Shaping a nanobody against a halobacterial ester cyclase

The target is an ester cyclase from Halobacteria, or possibly one domain of it: MQASVVGTNVTEEREPMAATEETNKQLVRRSNDEIWGDGNLDIIEGYVADDYVEHNAASPQTIHGPEGYKENVQIVRSAFPDLEVTTEDVIAEDDKVVTRYTLRGTHEGELMGIEPTGKTIEVQGISIGRFEDETVVEGWSVIDMMSMMQQLGIVETPG

The starting binder is a nanobody of 123 residues: QVQLQESGGGLVQAGGSLRLSCAASGRTSLINTMGWFRQAPGKEREFVTAILWSLGVTNYADSVKGRFTISRDNAKNTAYLQMNSLKPEDTAVYYCAGSSQIVMEKVESVDYWGQGTQVTVSS

The two are predicted to dock like this:
């Protein structure tokens, strides 16, 4: 019941959805800052769903749950201990948040078979997170891998 | 798991050519990189070449650069190694290799090995 009532509450148009979208955007910004930027792994359990699945991760295996998420963060931060993540754009619609970001860091640890080069990187990426009840349940990510490999000196620029 | 089936190889005169093939089967989604290592008698197994499956990026050992070409056929999950201008020092057992790593230049980075195929280059 919510229909017509004298002094009726005018049905607020889409406020719960807009508030949800804004909350999801803030969760992504927090993740970029605290988890990826600061290395705070403790908040992953409350952010990432137990049945979380991430596609197109840096690893060929699909990332599963909070443990898989933690492992990925640890791998990347081990390779770039000074990792900085800059959120460039955050766009939300319905239950999805799209983020364009820039990763910066100095390559000081092994990453995906690449021995430390000591070089710095600045590469862009895009991710999509699908949210339920303020937790991320599914993700898709793409990083400019060619640019990263070129910056690390592993791939020659244009050949 | 993942199985690598090799073919090709044999005896060839110096200056000749051979083509090796390596077909991957099983859970091939576990492989990011495929390639070859080789082991000459009395020597350590050494990197020859690799191809990053998703992007087609290739890498070659200095000793084979310009003479060897790695390629892939995604539909068949098969990598090919075209070996031209062969030299006696190319004589070795060639092992197909696969890895979940993006760069596979060390034996330690290899997750899956083929059984090897002999390449003999006579002078």
């Amino acid at each position: 019941m919510q229909a017509s009532v004298v002094g009726t509450n005018v049905t607020e148009e889409r406020e719960p959805m807009a508030a949800t979208e804004e909350t999801n955007k803030q969760l992504v910004r927090r993740s970029n800052d605290e988890i990826w930027g600061d290395g705070n792994l403790d908040i992953i359990e409350g952010y990432v769903a137990d049945d979380y699945v991430e596609h197109n991760a840096a690893s060929p295996q699909t990332i599963h749950g909070p443990e898989g998420y933690k492992e990925n963060v640890q791998i990347v931060r081990s390779a770039f201990p000074d990792l900085e993540v800059t959120t460039e754009d955050v766009i939300a619609e319905d239950d999805k948040v799209v983020t364009r970001y820039t990763l910066r860091g100095t390559h000081e640890g092994e990453l995906m078979g690449i021995e430390p080069t000591g070089k710095t990187i600045e590469v862009q990426g895009i991710s999509i997170g699908r949210f339920e009840d303020e937790t991320v349940v599914e993700g898709w990510s793409v990083i400019d891998m060619m640019s990263m490999m070129q910056q690390l000196g592993i791939v020659e620029t244009p050949g | 798991q993942v199985q690598l089936q090799e073919s090709g190889g044999g005896l060839v005169q110096a200056g000749g050519s051979l083509r090796l093939s390596c077909a991957a089967s099983g859970r091939t989604s576990l492989i990011n990189t495929m390639g070859w290592f080789r082991q000459a008698p009395g020597k350590e197994r050494e990197f020859v070449t690799a191809i990053l499956w998703s992007l087609g990026v290739t890498n070659y050992a200095d000793s084979v650069k310009g003479r060897f070409t790695i390629s892939r056929d995604n539909a068949k999950n098969t990598a090919y190694l075209q070996m031209n201008s062969l030299k006696p020092e190319d004589t070795a057992v060639y092992y197909c290799a696969g890895s979940s790593q993006i760069v596979m230049e060390k034996v330690e980075s290899v997750d899956y090995w083929g059984q090897g195929t002999q390449v003999t280059v006579s002078s």

The site on the target combines helical Met145, Met146, Met148 and Met149 with loop residues Ala57 to Gln61, Glu110 to Glu115, Ile154 and Val155. Numbering runs sequentially along each chain, without an antibody numbering scheme. Nothing here comes from measurement: every structure and every effect is predicted.

Each step alters the working design, meaning the best nanobody so far, within its binding loops CDR1, CDR2 and CDR3.

Step 1. Is binding lower or higher after changing asparagine 32 to aspartate in CDR1 and lysine 106 to phenylalanine in CDR3?

Prediction: Lower. Neither the starting nanobody nor this variant can be placed reliably on the target, so contacts cannot explain the difference. The starting sequence stays.

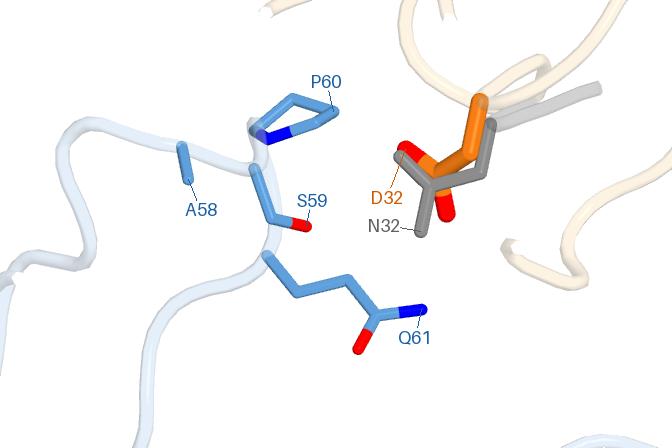
Asparagine 32 to aspartate near target Ala58 to Gln61, with the old side chain gray, the new one orange and target residues blue. Throughout, dashed lines are the polar contacts of just the one model drawn; a bond that most other predictions lack is treated as absent in the text.

Step 2. What happens to binding on changing serine 29 to aspartate in CDR1 and isoleucine 102 to phenylalanine in CDR3?

Prediction: It becomes stronger. A credible pose appears, with binder Phe102 lying against target Met112, Ile114, Met145 and Met149 and making a backbone-to-backbone hydrogen bond with Met112. Flexible, sulfur-bearing methionines are good partners for an aromatic ring. Binder Asp29 finds no lasting contact, making the ring the likelier contributor, though the two are not separated. Both changes carry forward.

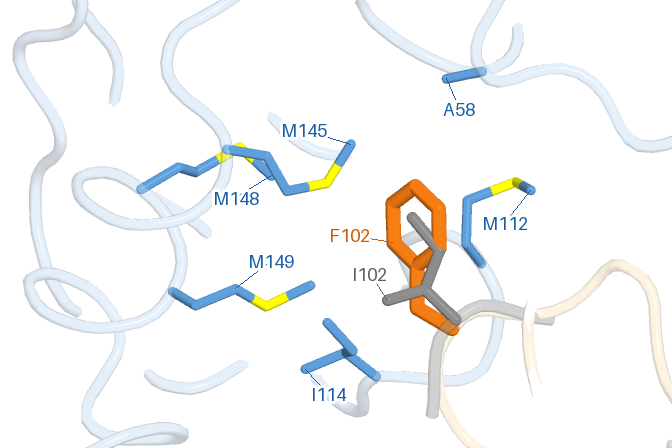
Isoleucine 102 to phenylalanine, with target Met112, Ile114, Met145 and Met149.

Step 3. With leucine 55 changed to tryptophan in CDR2 and glutamine 101 to glutamate in CDR3, does the variant bind less well than the working design?

Prediction: Yes, far less well. Binder Leu55 normally rests on target Met145 and Met146, while binder Gln101 touches target Met112 and hydrogen bonds to the Gly113 backbone. The variant has no dependable pose. Extra bulk or a new charge beside these nonpolar residues could be responsible.

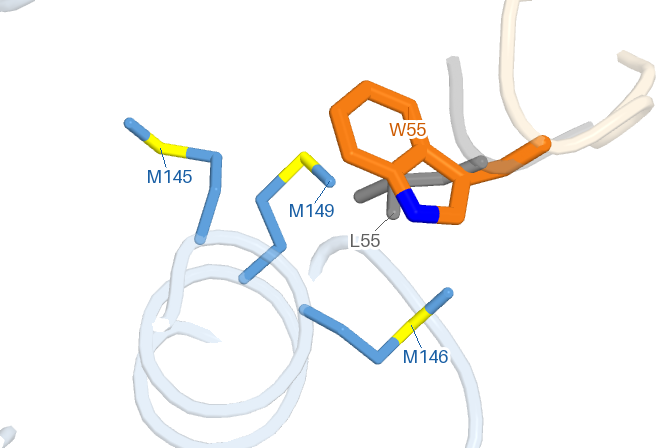
Leucine 55 to tryptophan, with target Met145, Met146 and Met149.

Step 4. Is binding lower or higher after changing leucine 52 to tyrosine and threonine 58 to glutamine, both in CDR2?

Prediction: Much lower. In the working design, Leu52 grazes target Met149 and binder Thr58 has no regular partner. The variant's placement is uncertain, and such sparse contacts do little to explain so large a loss.

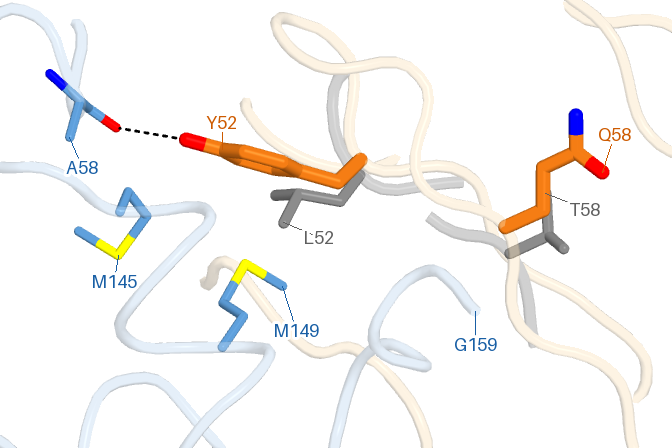
Leucine 52 to tyrosine and threonine 58 to glutamine, with target Ala58, Met145 and Met149.

Step 5. What does changing serine 100 to asparagine and lysine 106 to glycine, both in CDR3, do to binding?

Prediction: Essentially nothing. Binder Ser100 brushes target Pro60 and Met112, and asparagine brushes Gln61 and Met112. Glycine removes the salt bridge from binder Lys106 to target Glu115, while binder Asp29 gains a backbone hydrogen bond with target Gln61. These effects may cancel, or each may be small. Neither change is kept.

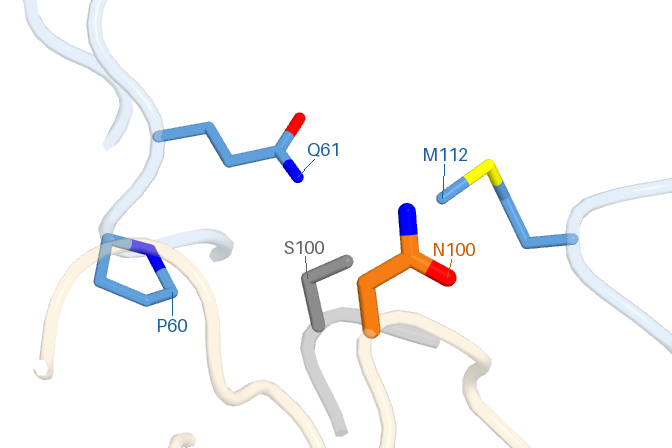
Serine 100 to asparagine, with target Pro60, Gln61 and Met112.

Step 6. Does changing leucine 55 to valine and, in CDR3, valine 103 to threonine make the nanobody bind less well?

Prediction: Yes, much less well. No reliable pose remains. The shorter valine may fail to reach target Met145 and Met146, while threonine puts a hydroxyl where binder Val103 meets the hydrocarbon side chain of target Ile114. Either could spoil the hydrophobic packing.

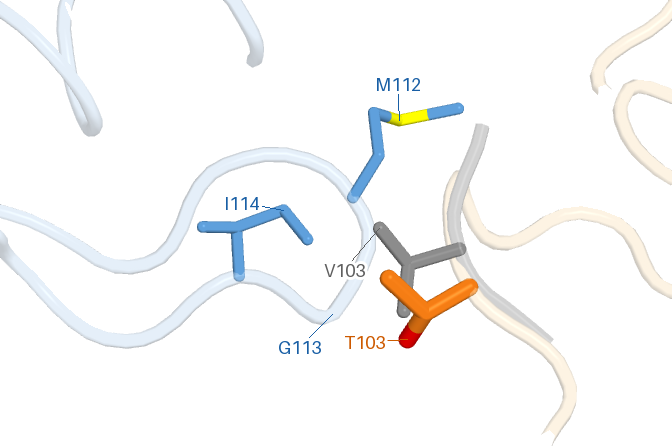
Valine 103 to threonine, with target Met112, Gly113 and Ile114.

Step 7. Is binding lower or higher after changing serine 100 to tyrosine and glutamine 101 to tryptophan?

Prediction: Far lower. Both original side chains sit by target Met112, with the glutamine also bonding to Gly113, and the variant has no convincing placement. Two large rings may crowd this target loop, though the pair alone cannot show which matters.

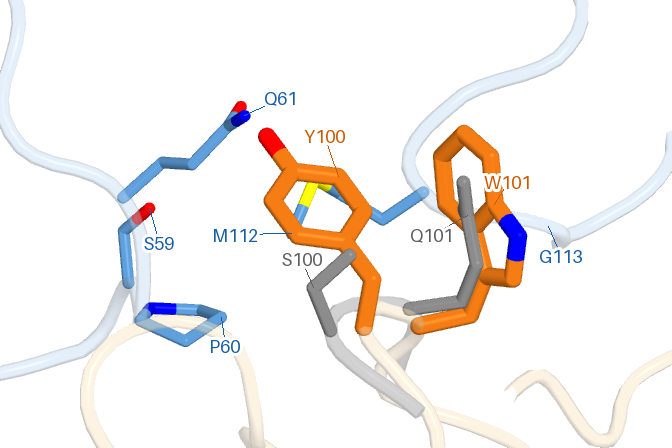
Serine 100 to tyrosine and glutamine 101 to tryptophan, with target Pro60, Met112 and Gly113.

Step 8. What consequence does changing glutamine 101 to leucine and phenylalanine 102 to valine have for binding?

Prediction: It stays about the same. Binder Leu101 trades the hydrogen bond for packing against target Gly113 and still touches Met112. Binder Val102 keeps the backbone bond and contacts with target Met112 and Met149, but loses Ile114 and Met145. A better nonpolar fit at 101 might offset the smaller side chain at 102. The working design stands.

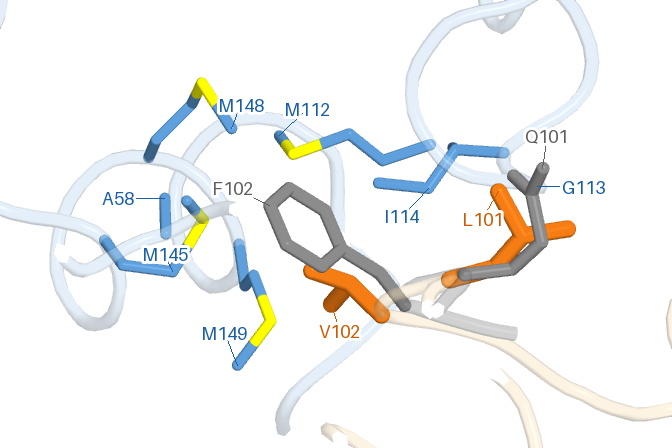
Glutamine 101 to leucine and phenylalanine 102 to valine, with target Met112, Gly113 and Met149.

Step 9. Does a variant changing leucine 52 to methionine and valine 103 to tyrosine bind less well than the working design?

Prediction: Yes, by a wide margin. The original leucine lightly touches target Met149, and the valine leans on target Ile114. With both replaced, the nanobody cannot be positioned with confidence. Tyrosine may be too large for the valine's place, but the methionine could also be at fault.

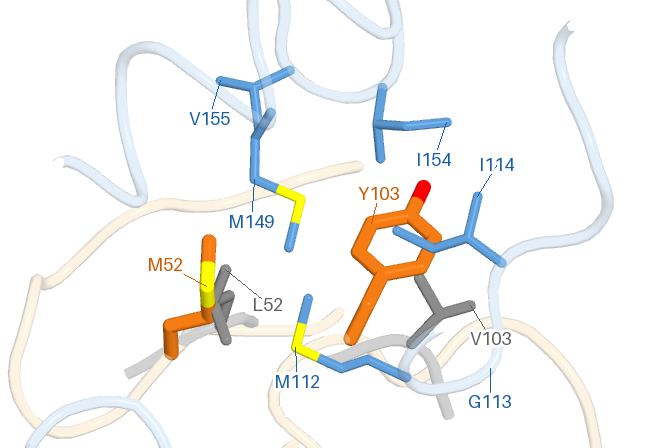
Leucine 52 to methionine and valine 103 to tyrosine, with target Ile114 and Met149.

Step 10. Is binding lower or higher after changing only glutamine 101 to tryptophan?

Prediction: Much lower. The glutamine's contacts with target Met112 and Gly113 give way to an unresolved pose. This change is harmful even without the tyrosine of step 7. Since leucine is accommodated in step 8, the rigid, bulky ring is a likelier problem than the missing hydrogen bond.

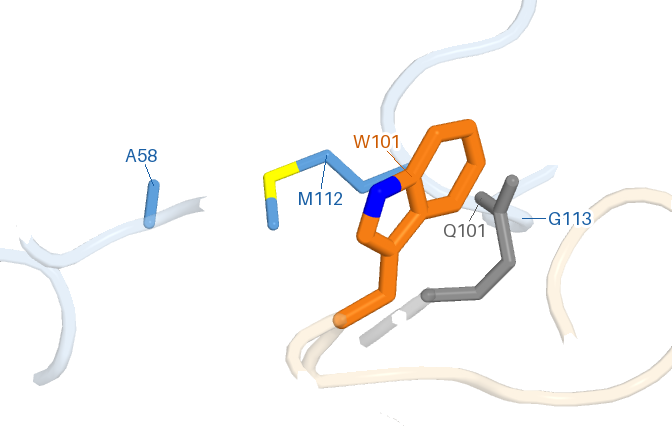
Glutamine 101 to tryptophan, with target Ala58, Met112 and Gly113.

Step 11. What happens to binding on changing glutamine 101 to methionine and serine 109 to lysine, both in CDR3?

Prediction: It becomes stronger. Binder Met101 lies along target Met112 and Gly113 without the glutamine's hydrogen bond. Where binder Ser109 has no stable contact, lysine forms salt bridges with target Glu110 and Glu115 and touches Gly113. Meanwhile, binder Lys106 loses its bridge to target Glu115, and binder Phe102 loses target Ile114. Flexible nonpolar packing and charge pairing plausibly outweigh those losses, though their shares are unknown. Both changes carry forward.

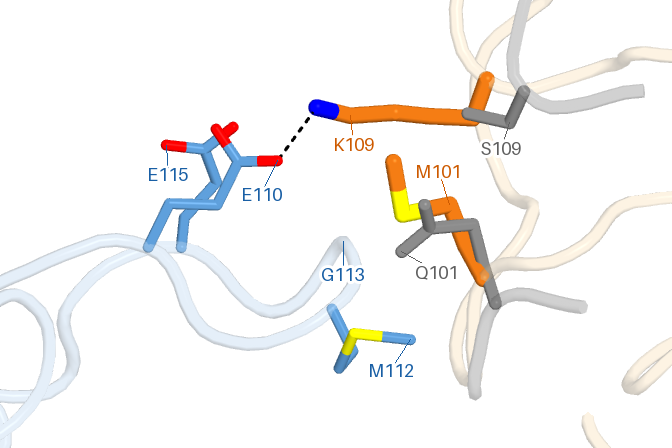
Glutamine 101 to methionine and serine 109 to lysine, with target Glu110, Met112, Gly113 and Glu115.

Step 12. Does changing phenylalanine 102 to tryptophan make the nanobody bind less well?

Prediction: No, it binds better. Binder Trp102 retains the backbone bond to target Met112 and the packing against Met112, Met145 and Met149, and also reaches Leu111 and Met148. The larger ring appears to fill more of the hydrophobic space between loop and helix. The gain belongs to this change alone, and it joins the working design.

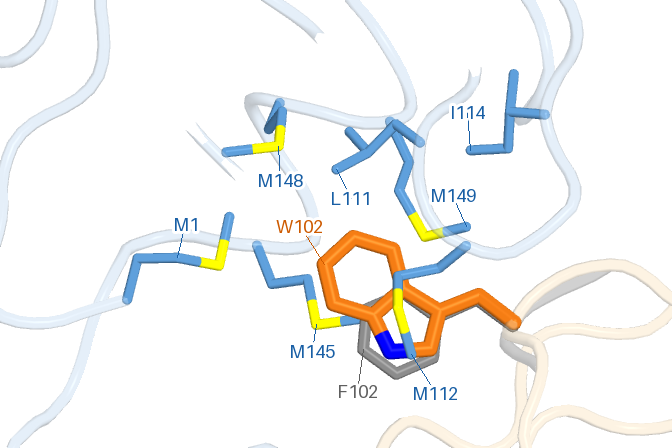
Phenylalanine 102 to tryptophan, with target Leu111, Met112, Met145, Met148 and Met149.

Step 13. Is binding lower or higher after changing serine 54 to alanine in CDR2 and tryptophan 102 to phenylalanine?

Prediction: Much lower. Binder Ser54 touches target Ala58 and hydrogen bonds to its backbone, whereas alanine, lacking the hydroxyl, holds no lasting contact. Phenylalanine gives up target Leu111 and Met148. Binder Leu52 also leaves target Met149, although binder Asn32 gains target Pro60. Undoing step 12 presumably explains part of the drop, and the lost serine bond may add to it.

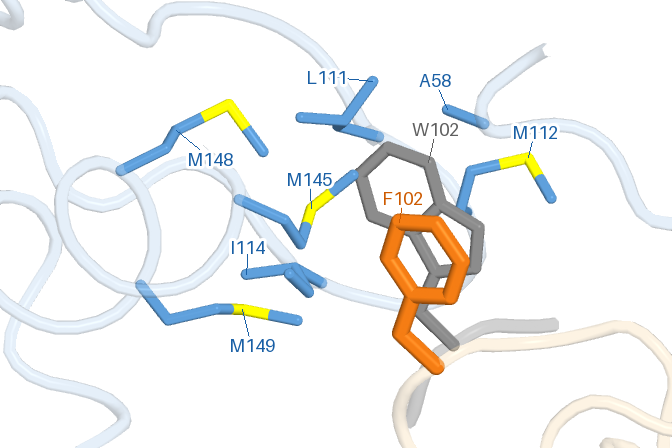
Tryptophan 102 to phenylalanine, with target Leu111, Met112, Met145, Met148 and Met149.

Step 14. What does changing leucine 52 to isoleucine and tryptophan 102 to asparagine do to binding?

Prediction: It becomes far weaker. No trustworthy pose emerges. Small, polar asparagine is probably a poor substitute for a ring nestled among target Leu111 and the methionines. Isoleucine's different branching may also disturb the leucine's contact with target Met149.

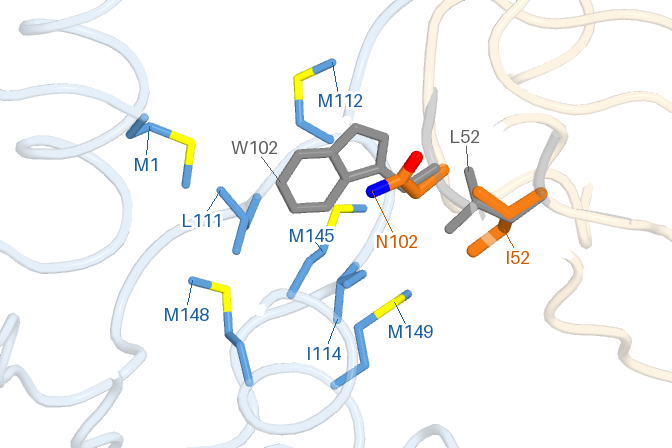
Leucine 52 to isoleucine and tryptophan 102 to asparagine, overlaid on the working design's pose, with target Leu111, Met112 and Met149.

Step 15. With leucine 55 changed to lysine and valine 103 to threonine, does the variant bind less well than the working design?

Prediction: Yes, far less well. Binder Leu55 covers target Met145 and Met146, and binder Val103 now shares a backbone hydrogen bond with target Met112 besides touching Ile114. The variant's placement is unclear. Both changes bring polarity to nonpolar contacts, so either could be responsible.

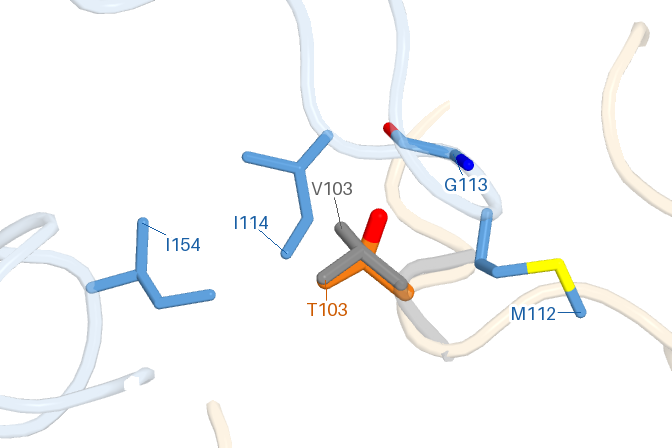
Valine 103 to threonine, overlaid on the working design's pose, with target Met112, Gly113 and Ile114.

Step 16. Is binding lower or higher after changing serine 54 to tyrosine and leucine 55 to aspartate?

Prediction: Lower. Tyrosine spreads over target Ala58, Ser59 and Pro60 but lacks the serine's hydrogen bond. Aspartate keeps target Met145 and loses Met146. Among other shifts, binder Val103 loses its backbone bond and binder Lys65 gains a salt bridge with target Glu156. The new contacts apparently cannot repay the lost bonds and a charge beside methionine.

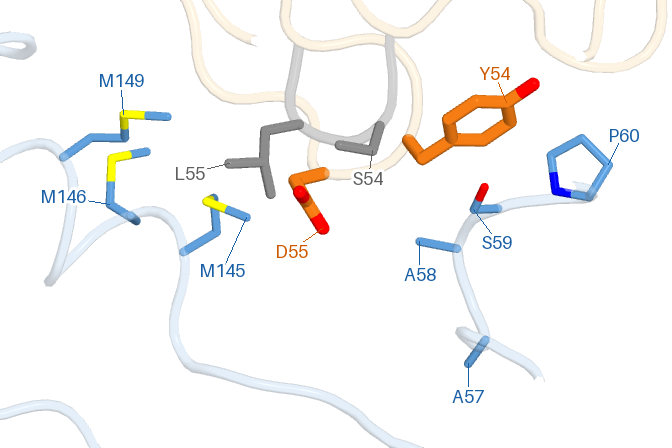
Serine 54 to tyrosine and leucine 55 to aspartate, with target Ala58, Pro60, Met145 and Met146.

Step 17. What consequence does changing only leucine 55 to tryptophan have for binding?

Prediction: It becomes much weaker. The ring keeps target Met145 but swaps Met146 for Ala57 and Ala58. Binder Leu52 and Val57 lose target Met149 and Val155 respectively, and binder Val103 loses its backbone bond while gaining target Gly113. The extra bulk seems to unsettle the wider interface, so the leucine stays.

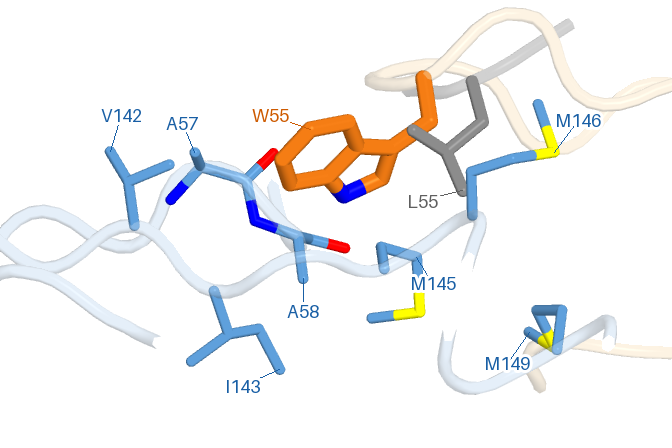
Leucine 55 to tryptophan, with target Ala57, Ala58, Met145 and Met146.

The best design overall comes from step 12: QVQLQESGGGLVQAGGSLRLSCAASGRTDLINTMGWFRQAPGKEREFVTAILWSLGVTNYADSVKGRFTISRDNAKNTAYLQMNSLKPEDTAVYYCAGSSMWVMEKVEKVDYWGQGTQVTVSS

It carries serine 29 to aspartate, glutamine 101 to methionine, isoleucine 102 to tryptophan and serine 109 to lysine. It is predicted to bind far better than the start, with moderate confidence in the modelled interface.

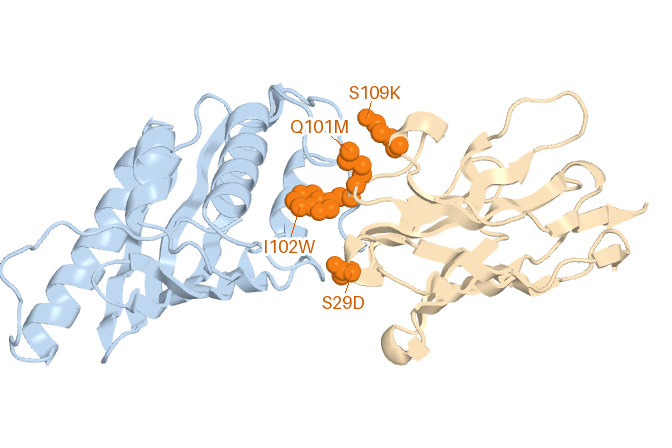
The final complex, with the target pale blue, the binder pale orange and side chains that differ from the start as orange spheres.

For this target, the predictions favor well-fitted hydrophobic side chains over the methionines, with charge pairing nearby. In the binder's CDR3, that means tryptophan at 102, flanked by flexible methionine at 101 and compact valine at 103, with the backbones of 102 and 103 bonding to target Met112. Binder Lys109, favored together with Met101, meets target Glu110 and Glu115.

In CDR2, they favor keeping Leu55 against target Met145 and Met146 and a small hydrogen-bonding serine at 54, with binder Leu52 and Val57 extending the nonpolar surface. The clearest thing to avoid is tryptophan at binder position 55 or 101. Charge at 55, a small polar residue at 102 and polar or bulky replacements at 103 also look unfavorable, though that evidence comes only from paired changes.